Mutants of a 63-residue minibinder against a GNAT-family acetyltransferase

The target was a GNAT-family acetyltransferase from Acidithiobacillus.

Target sequence: MTTRSQGKDIKMAHSKSLYSFRMAQKAEMIALCALINSVYRGDAAKDGWTTEADLLGGQRCDVAMLEKLSDKPDSGFLVATKEDEIIACCHVQLATATVAECGMLSVTPAWQNQGIAKALLRTAEQYSRETWQATRMRLWIIKQRPELAEYYQRRGYRLTGATLPFPDDVRYGIPRVNGLYLLALEKVIAPAA

Starting binder sequence: MKEITEADVIEVMQYHKSSNPEEYLALVVEKYGDLSEEEIEKAYDIIERLLDIIEEILKGGNQ

The predicted pose of the binder on its target:
Amino acid sequence: MTTRSQGKDIKMAHSKSLYSFRMAQKAEMIALCALINSVYRGDAAKDGWTTEADLLGGQRCDVAMLEKLSDKPDSGFLVATKEDEIIACCHVQLATATVAECGMLSVTPAWQNQGIAKALLRTAEQYSRETWQATRMRLWIIKQRPELAEYYQRRGYRLTGATLPFPDDVRYGIPRVNGLYLLALEKVIAPAA
Amino acid sequence: MKEITEADVIEVMQYHKSSNPEEYLALVVEKYGDLSEEEIEKAYDIIERLLDIIEEILKGGNQ
Repeated sequence: MTTRSQGKDIKMAHSKSLYSFRMAQKAEMIALCALINSVYRGDAAKDGWTTEADLLGGQRCDVAMLEKLSDKPDSGFLVATKEDEIIACCHVQLATATVAECGMLSVTPAWQNQGIAKALLRTAEQYSRETWQATRMRLWIIKQRPELAEYYQRRGYRLTGATLPFPDDVRYGIPRVNGLYLLALEKVIAPAA
Repeated sequence: MKEITEADVIEVMQYHKSSNPEEYLALVVEKYGDLSEEEIEKAYDIIERLLDIIEEILKGGNQ
């Protein structure tokens, strides 16, 4: 639990579904780490789509990383739960005075393709708008995963043209392909002030 | 007098492959000049945050 993370439960407009949303507690970082790592390696549908395991070797998050992110001001993990079990999560943080950022969007394989990722993303946007008065939400994707760009574009995100490099340090990963870099997508989530 | 923004820092970082925040800071100062000590500290904080974002994406996966 962060010193500033005292989020309240966030209700979705369609909360009659089988799941609900809230901010994660610090005690839950082990469960979040397991979920995130399972998605990084969990490619149960082998239908020819590229995964991160196809692009990078050897990388996994750890509990210390998640605790650090949860302890930062204006940073925390949003979770979806069903019967007290965490089934999806994402990281949300304030990147600039008006831009929030979403990352590590993960849905347990058993619950994929049921609209949970879409609902969690909308909840992150609402949380950021309400908590930080953010007017835009940003996320970054690996260029070599165009299916992610298409997914987010269907959710109202647009490529901004901003890129970030893959760092030249093996602690960030061992590339399996050439030319890795990150692309930014953004969505307007509230009017500018 | 320049007020440094995240966009200014990204403009520098996207063309230079590094993992060293001090190297990026030197490039920012060289490109923009006329930065106060306050703006230099701000640029450094932005650089570190962007490197953390890269680590989050690469270690935690995307989606």

Every structure and every effect on binding described here came from computation rather than experiment.

Carrying E56->L/Q63->R, the complex was predicted to be about as stable as with the starting binder. L56 of the binder lay against target M65, L69 and M104 just as the glutamate had, suggesting that this nonpolar patch did not require a charge. Binder R63 rested on target Y40, giving up the glutamine's hydrogen bonds to target L105 and R145. The starting binder remained the current lead.

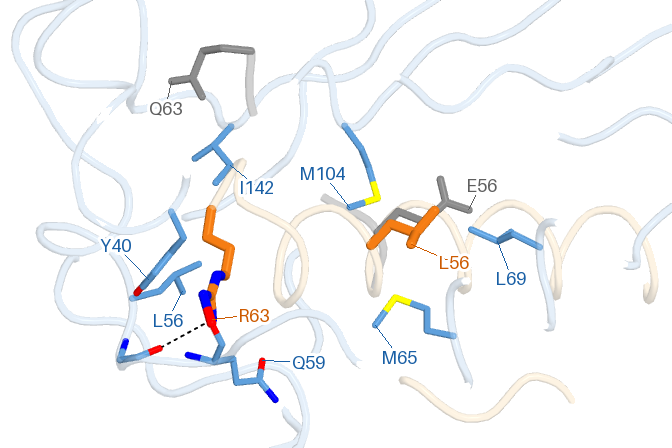
E56->L/Q63->R near target Y40, M65, L69 and M104, with the old binder overlaid on the new pose (old side chains gray, new ones orange, target residues blue). Here and below, any dashes link polar atoms that lie close in one sampled model; the text counts only contacts that most of the models share.

The predicted effect of I53->A/I54->M/K59->Y was to weaken binding greatly. In the current lead, I53 lay against target E101 and W140, I54 against target L164, P167 and L182, and K59 against target Q59 and M65. The mutant could not be placed reliably, so disrupted packing along the binder's third helix was only a plausible explanation.

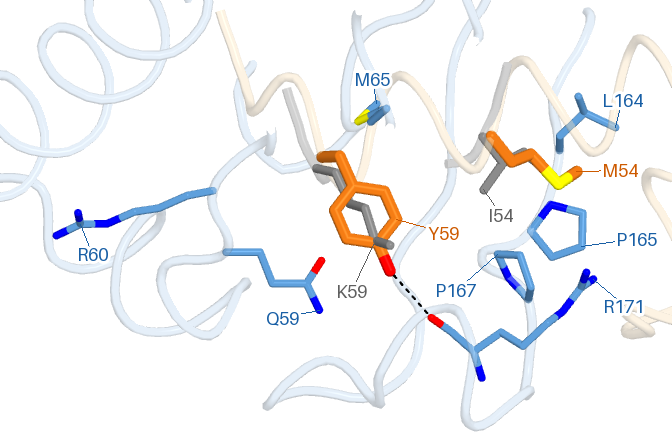
I54->M and K59->Y near target Q59, M65, L164 and P167.

For D52->N/I57->Y/L58->A, computed affinity was lower than for the current lead. In a shifted pose, binder Y57 reached more of the target than the isoleucine had and hydrogen-bonded to the backbone of target W140, while binder N52 made no lasting contact. Binder A58 still met target F166 and Y172 but lost L56 and I142, a loss of hydrophobic packing that may have outweighed the tyrosine's gains.

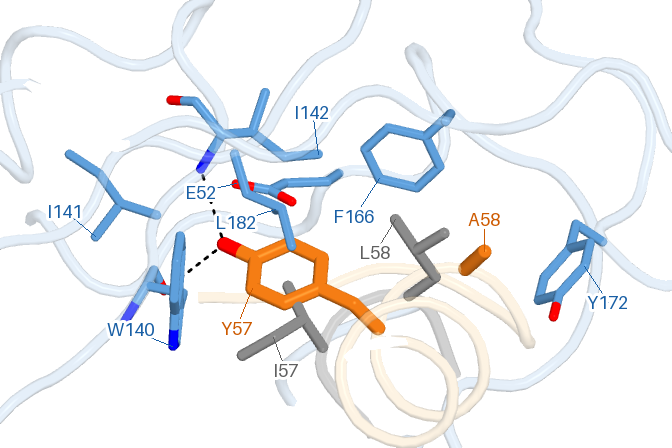
I57->Y and L58->A near target W140, I142, F166 and Y172.

The modelled grip of the K17->M/L58->Y/G61->L mutant was about as tight as before. Binder M17 settled on target P165, F166 and P167, a loop the lysine had only grazed, and binder L61 made little contact. The pose moved, and binder Y58 retained only target Y172 among the leucine's partners. Gains and losses may have cancelled, and the mutations were not kept.

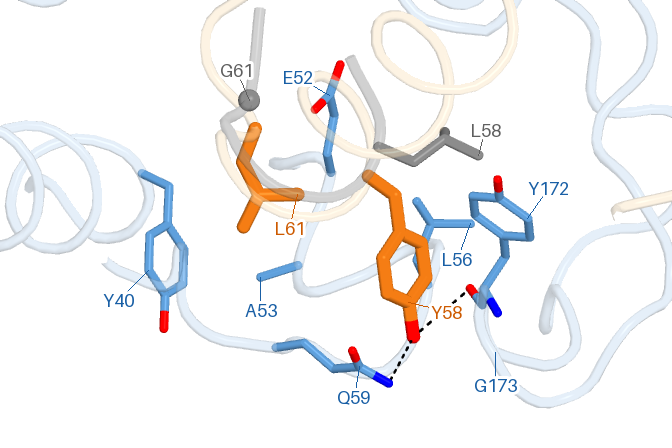
L58->Y and G61->L near target Y40, L56 and Y172.

The complex bearing S19->Q/I53->T/E56->D was expected to be far looser than with the current lead, and no dependable pose emerged. Binder S19 had touched target D169, while binder I53 and E56 had covered largely nonpolar surface, including target W140, M65 and M104. The shorter, polar threonine and aspartate may have covered it poorly.

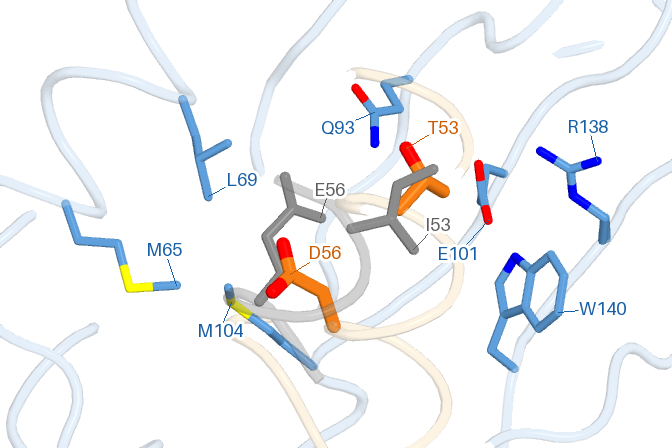
I53->T and E56->D, overlaid on the earlier pose, near target M65, M104 and W140.

For R49->L/Q63->W, the computed verdict on binding was unfavorable. Binder R49 had hydrogen-bonded to the backbone of target A95, which a leucine side chain cannot do, and tryptophan added bulk where binder Q63 had met target L105 and R145. The mutant's placement was uncertain, and neither mutation could be singled out.

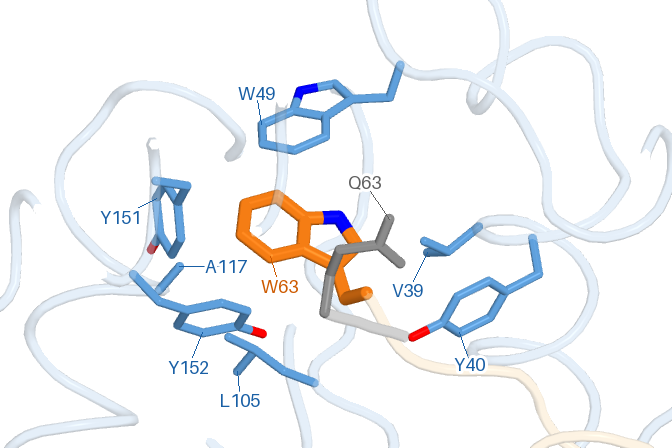
Q63->W near target V39, Y40, L105 and Y152.

With E6->D/L51->A, the modelled complex appeared much less stable than with the current lead. Binder E6, on the first helix, had formed a salt bridge with target R138 and touched T96, whereas binder L51 had only brushed target Y172. Aspartate may have been too short for the bridge, or alanine may have loosened the binder's own fold, but there was no trustworthy pose to decide.

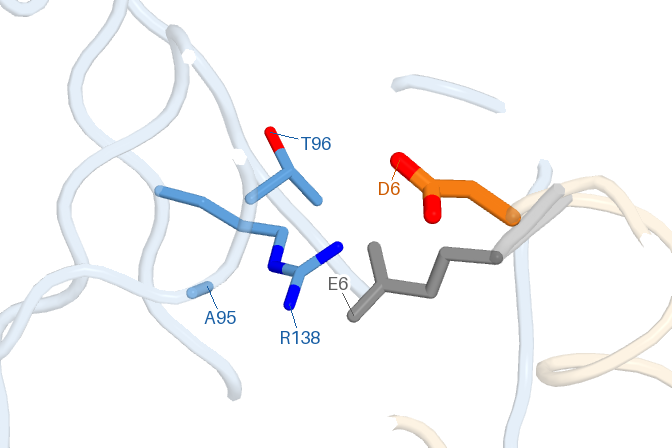
E6->D, overlaid on the earlier pose, near target A95, T96 and R138.

E6->Q/E56->L/Q63->E was predicted to weaken binding sharply, and its contacts could not be assigned. Because E56->L had been tolerated alongside Q63->R, suspicion fell on the other two mutations. Binder Q6 lacked the charge to pair with target R138, and binder E63 added an acid where glutamine had lain against target L105.

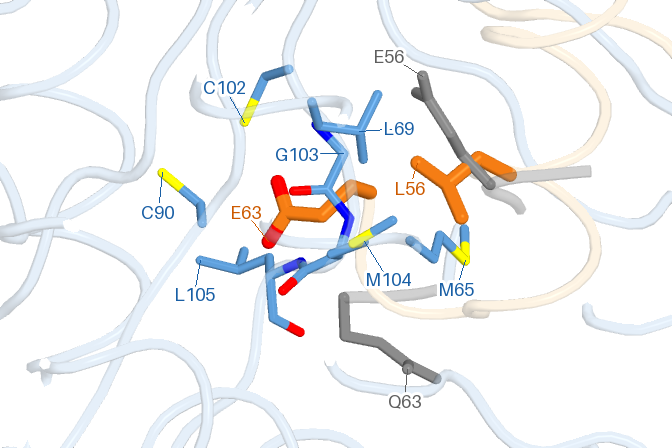
E56->L and Q63->E, overlaid on the earlier pose, near target M65, L69, M104 and L105.

The M13->H/G60->V mutant had far lower predicted affinity than the current lead. Binder M13 had made a hydrophobic contact with target L164, for which the more polar histidine may have been ill suited. Binder G60 had scarcely reached target I36, C61 and M104, and without a well-defined pose the valine's fit there was unknown.

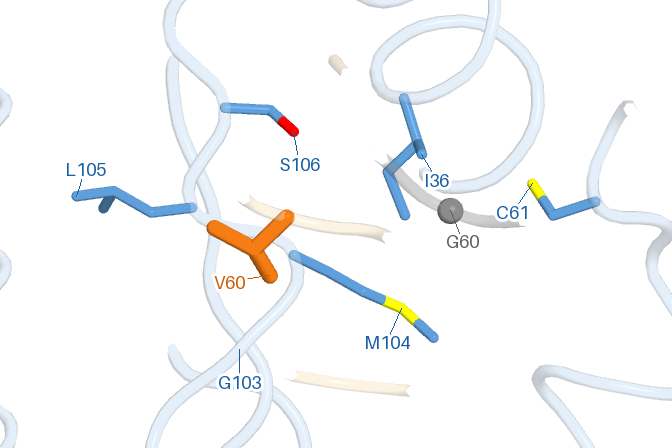
G60->V, overlaid on the earlier pose, near target I36, C61 and M104.

The G60->I/Q63->N mutant's predicted grip on the target was tighter than before. Binder I60, at the end of the third helix, nestled against target I36, C61, M65 and M104, plausibly filling nonpolar space that glycine had left open. Binder N63 stayed on target L105, lost the hydrogen bond to R145 and made one through its backbone to target Y40. The two contributions were not separated, and this mutant became the current lead.

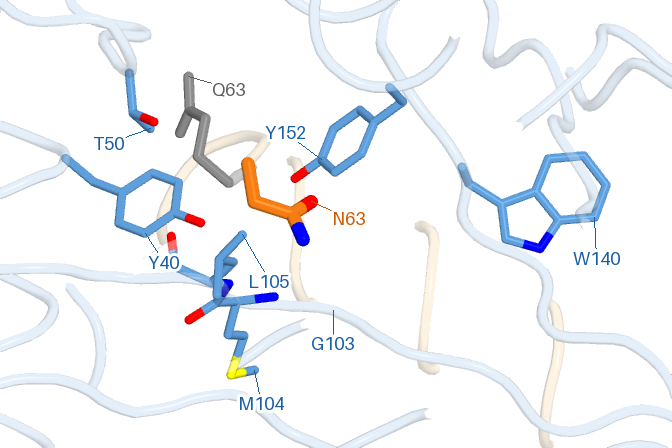
Q63->N near target Y40, L105 and Y152.

The complex formed with I60->V/N62->R was computed to be looser than with the current lead. Binder V60 kept target I36 and M104 but lost C61 and M65. Binder N62 had hydrogen-bonded to the backbones of target W140 and I142 and lain against I141 and L148, whereas the arginine turned to target V39 and a salt bridge with D43. That bridge apparently did not repay the combined losses.

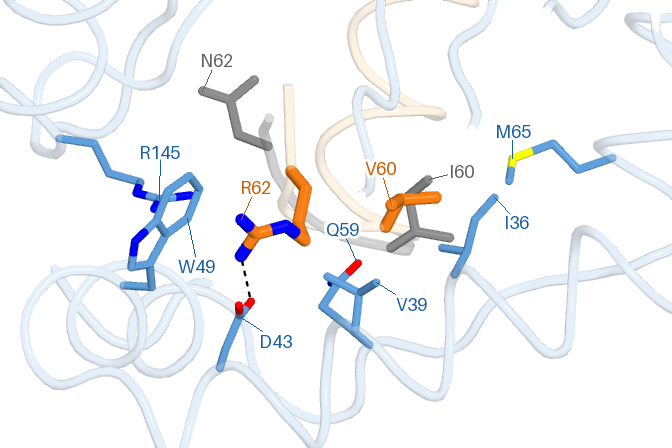
I60->V/N62->R near target I36, V39, D43 and M65.

The predicted verdict on Q14->Y/S18->I/N62->L was strongly unfavorable, with no reliable placement of the binder. Binder Q14 had hydrogen-bonded to target T163, and binder S18 had hardly touched the target. Leucine could not reproduce the side-chain hydrogen bonds of binder N62 to the target backbone, a possible cause, although the bulky tyrosine may also have contributed.

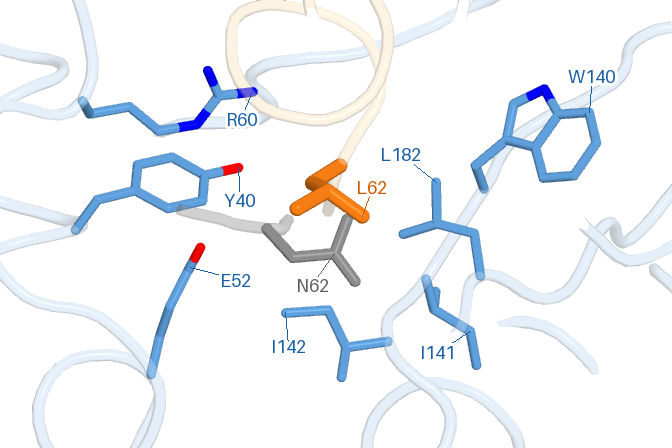
N62->L near target W140, I141 and I142.

Carrying N20->S/E37->K/D52->F, the modelled complex appeared more stable than with the current lead. Binder D52 had formed salt bridges with target K68 and K72, and F52 instead lay on target M65, K68 and L69. Binder positions 20 and 37 made no persistent contact before or after, so burial of the aromatic ring was the likeliest explanation, though it was not tested alone. All three mutations were carried forward.

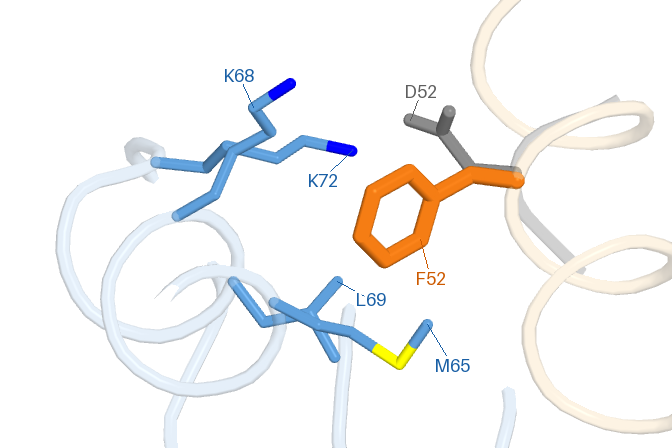
D52->F near target M65, K68, L69 and K72.

The computed effect of Y24->W/E55->V was to weaken binding greatly. Binder W24 gained contact with target P165 and P167, while binder V55 kept target Y172 but lost M65. The pose shifted, breaking the salt bridge from binder K17 to target D168 and the hydrogen bond from binder S19 to target D169. The added packing seemed not to make up for these losses.

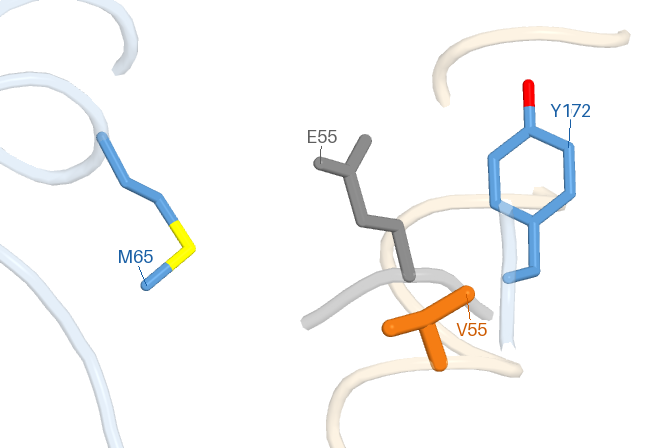
E55->V near target M65 and Y172.

For K17->Y/E55->R, predicted affinity was far below that of the current lead. Binder Y17 stayed on target P165 but could not form the salt bridge with D168. Binder R55 found no stable partner where the glutamate had lain against target M65 and Y172. As in the preceding mutant, the bridge and the contact with target M65 disappeared together, so either could have mattered.

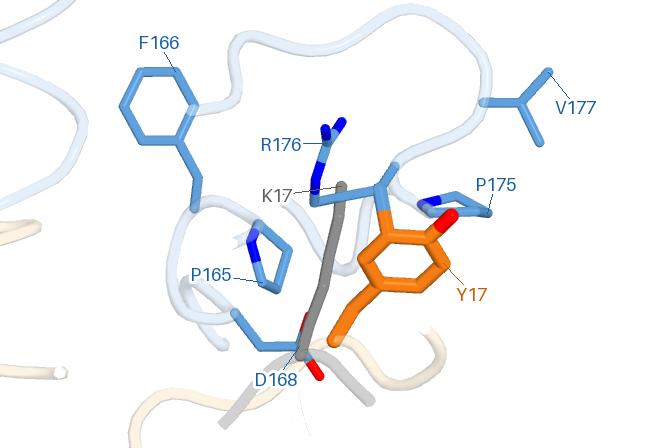
K17->Y near target P165, F166 and D168.

The modelled grip of the Y15->K/I60->T mutant was tighter than before, and both mutations were kept. Binder position 15 had no lasting contact in either form, and binder T60 only grazed target I36 and C61, giving up the isoleucine's packing. Elsewhere, binder I54, I57 and K59 gained contacts with target F166, W140 and R60, respectively, while binder L50 and N63 lost some of theirs. The helix may have settled differently, but the contacts at the mutated sites did not explain the gain.

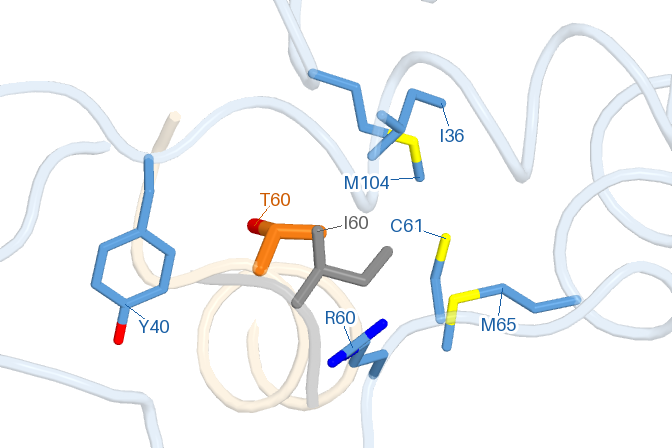
I60->T near target I36, C61, M65 and M104.

This last mutant was the best design overall and was predicted, with a confidently modelled interface, to bind far better than the starting binder. It carried Y15->K/N20->S/E37->K/D52->F/G60->T/Q63->N.

Final binder sequence: MKEITEADVIEVMQKHKSSSPEEYLALVVEKYGDLSKEEIEKAYDIIERLLFIIEEILKTGNN

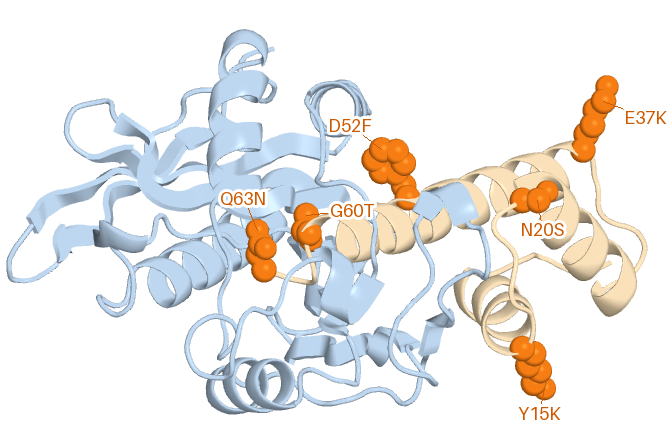
The final complex, with the target pale blue, the binder pale orange and side chains that differ from the start as orange spheres.

Overall, the predictions favored a third helix with large hydrophobic side chains: binder I53, I54, I57 and L58 against target W140, I142, L164, F166, Y172 and L182, and an aromatic residue at binder position 52 against target M65, K68 and L69. Long side chains at binder positions 55, 56 and 59 also covered target M65, with leucine tolerated at 56. Around this core, the favored designs kept polar links from binder E6, Q14, K17, S19 and R49 to target R138, T163, D168, D169 and A95, respectively, and from binder N62 to the backbones of target W140 and I142. The best had threonine at position 60, where extensive packing appeared dispensable, and asparagine at 63.

The predictions disfavored mutants that shortened binder I53 or L58, altered E6 or E55, replaced N62 with arginine or leucine, or put tryptophan or glutamate at position 63. Because every mutant combined several mutations, these preferences at single positions remained inferences.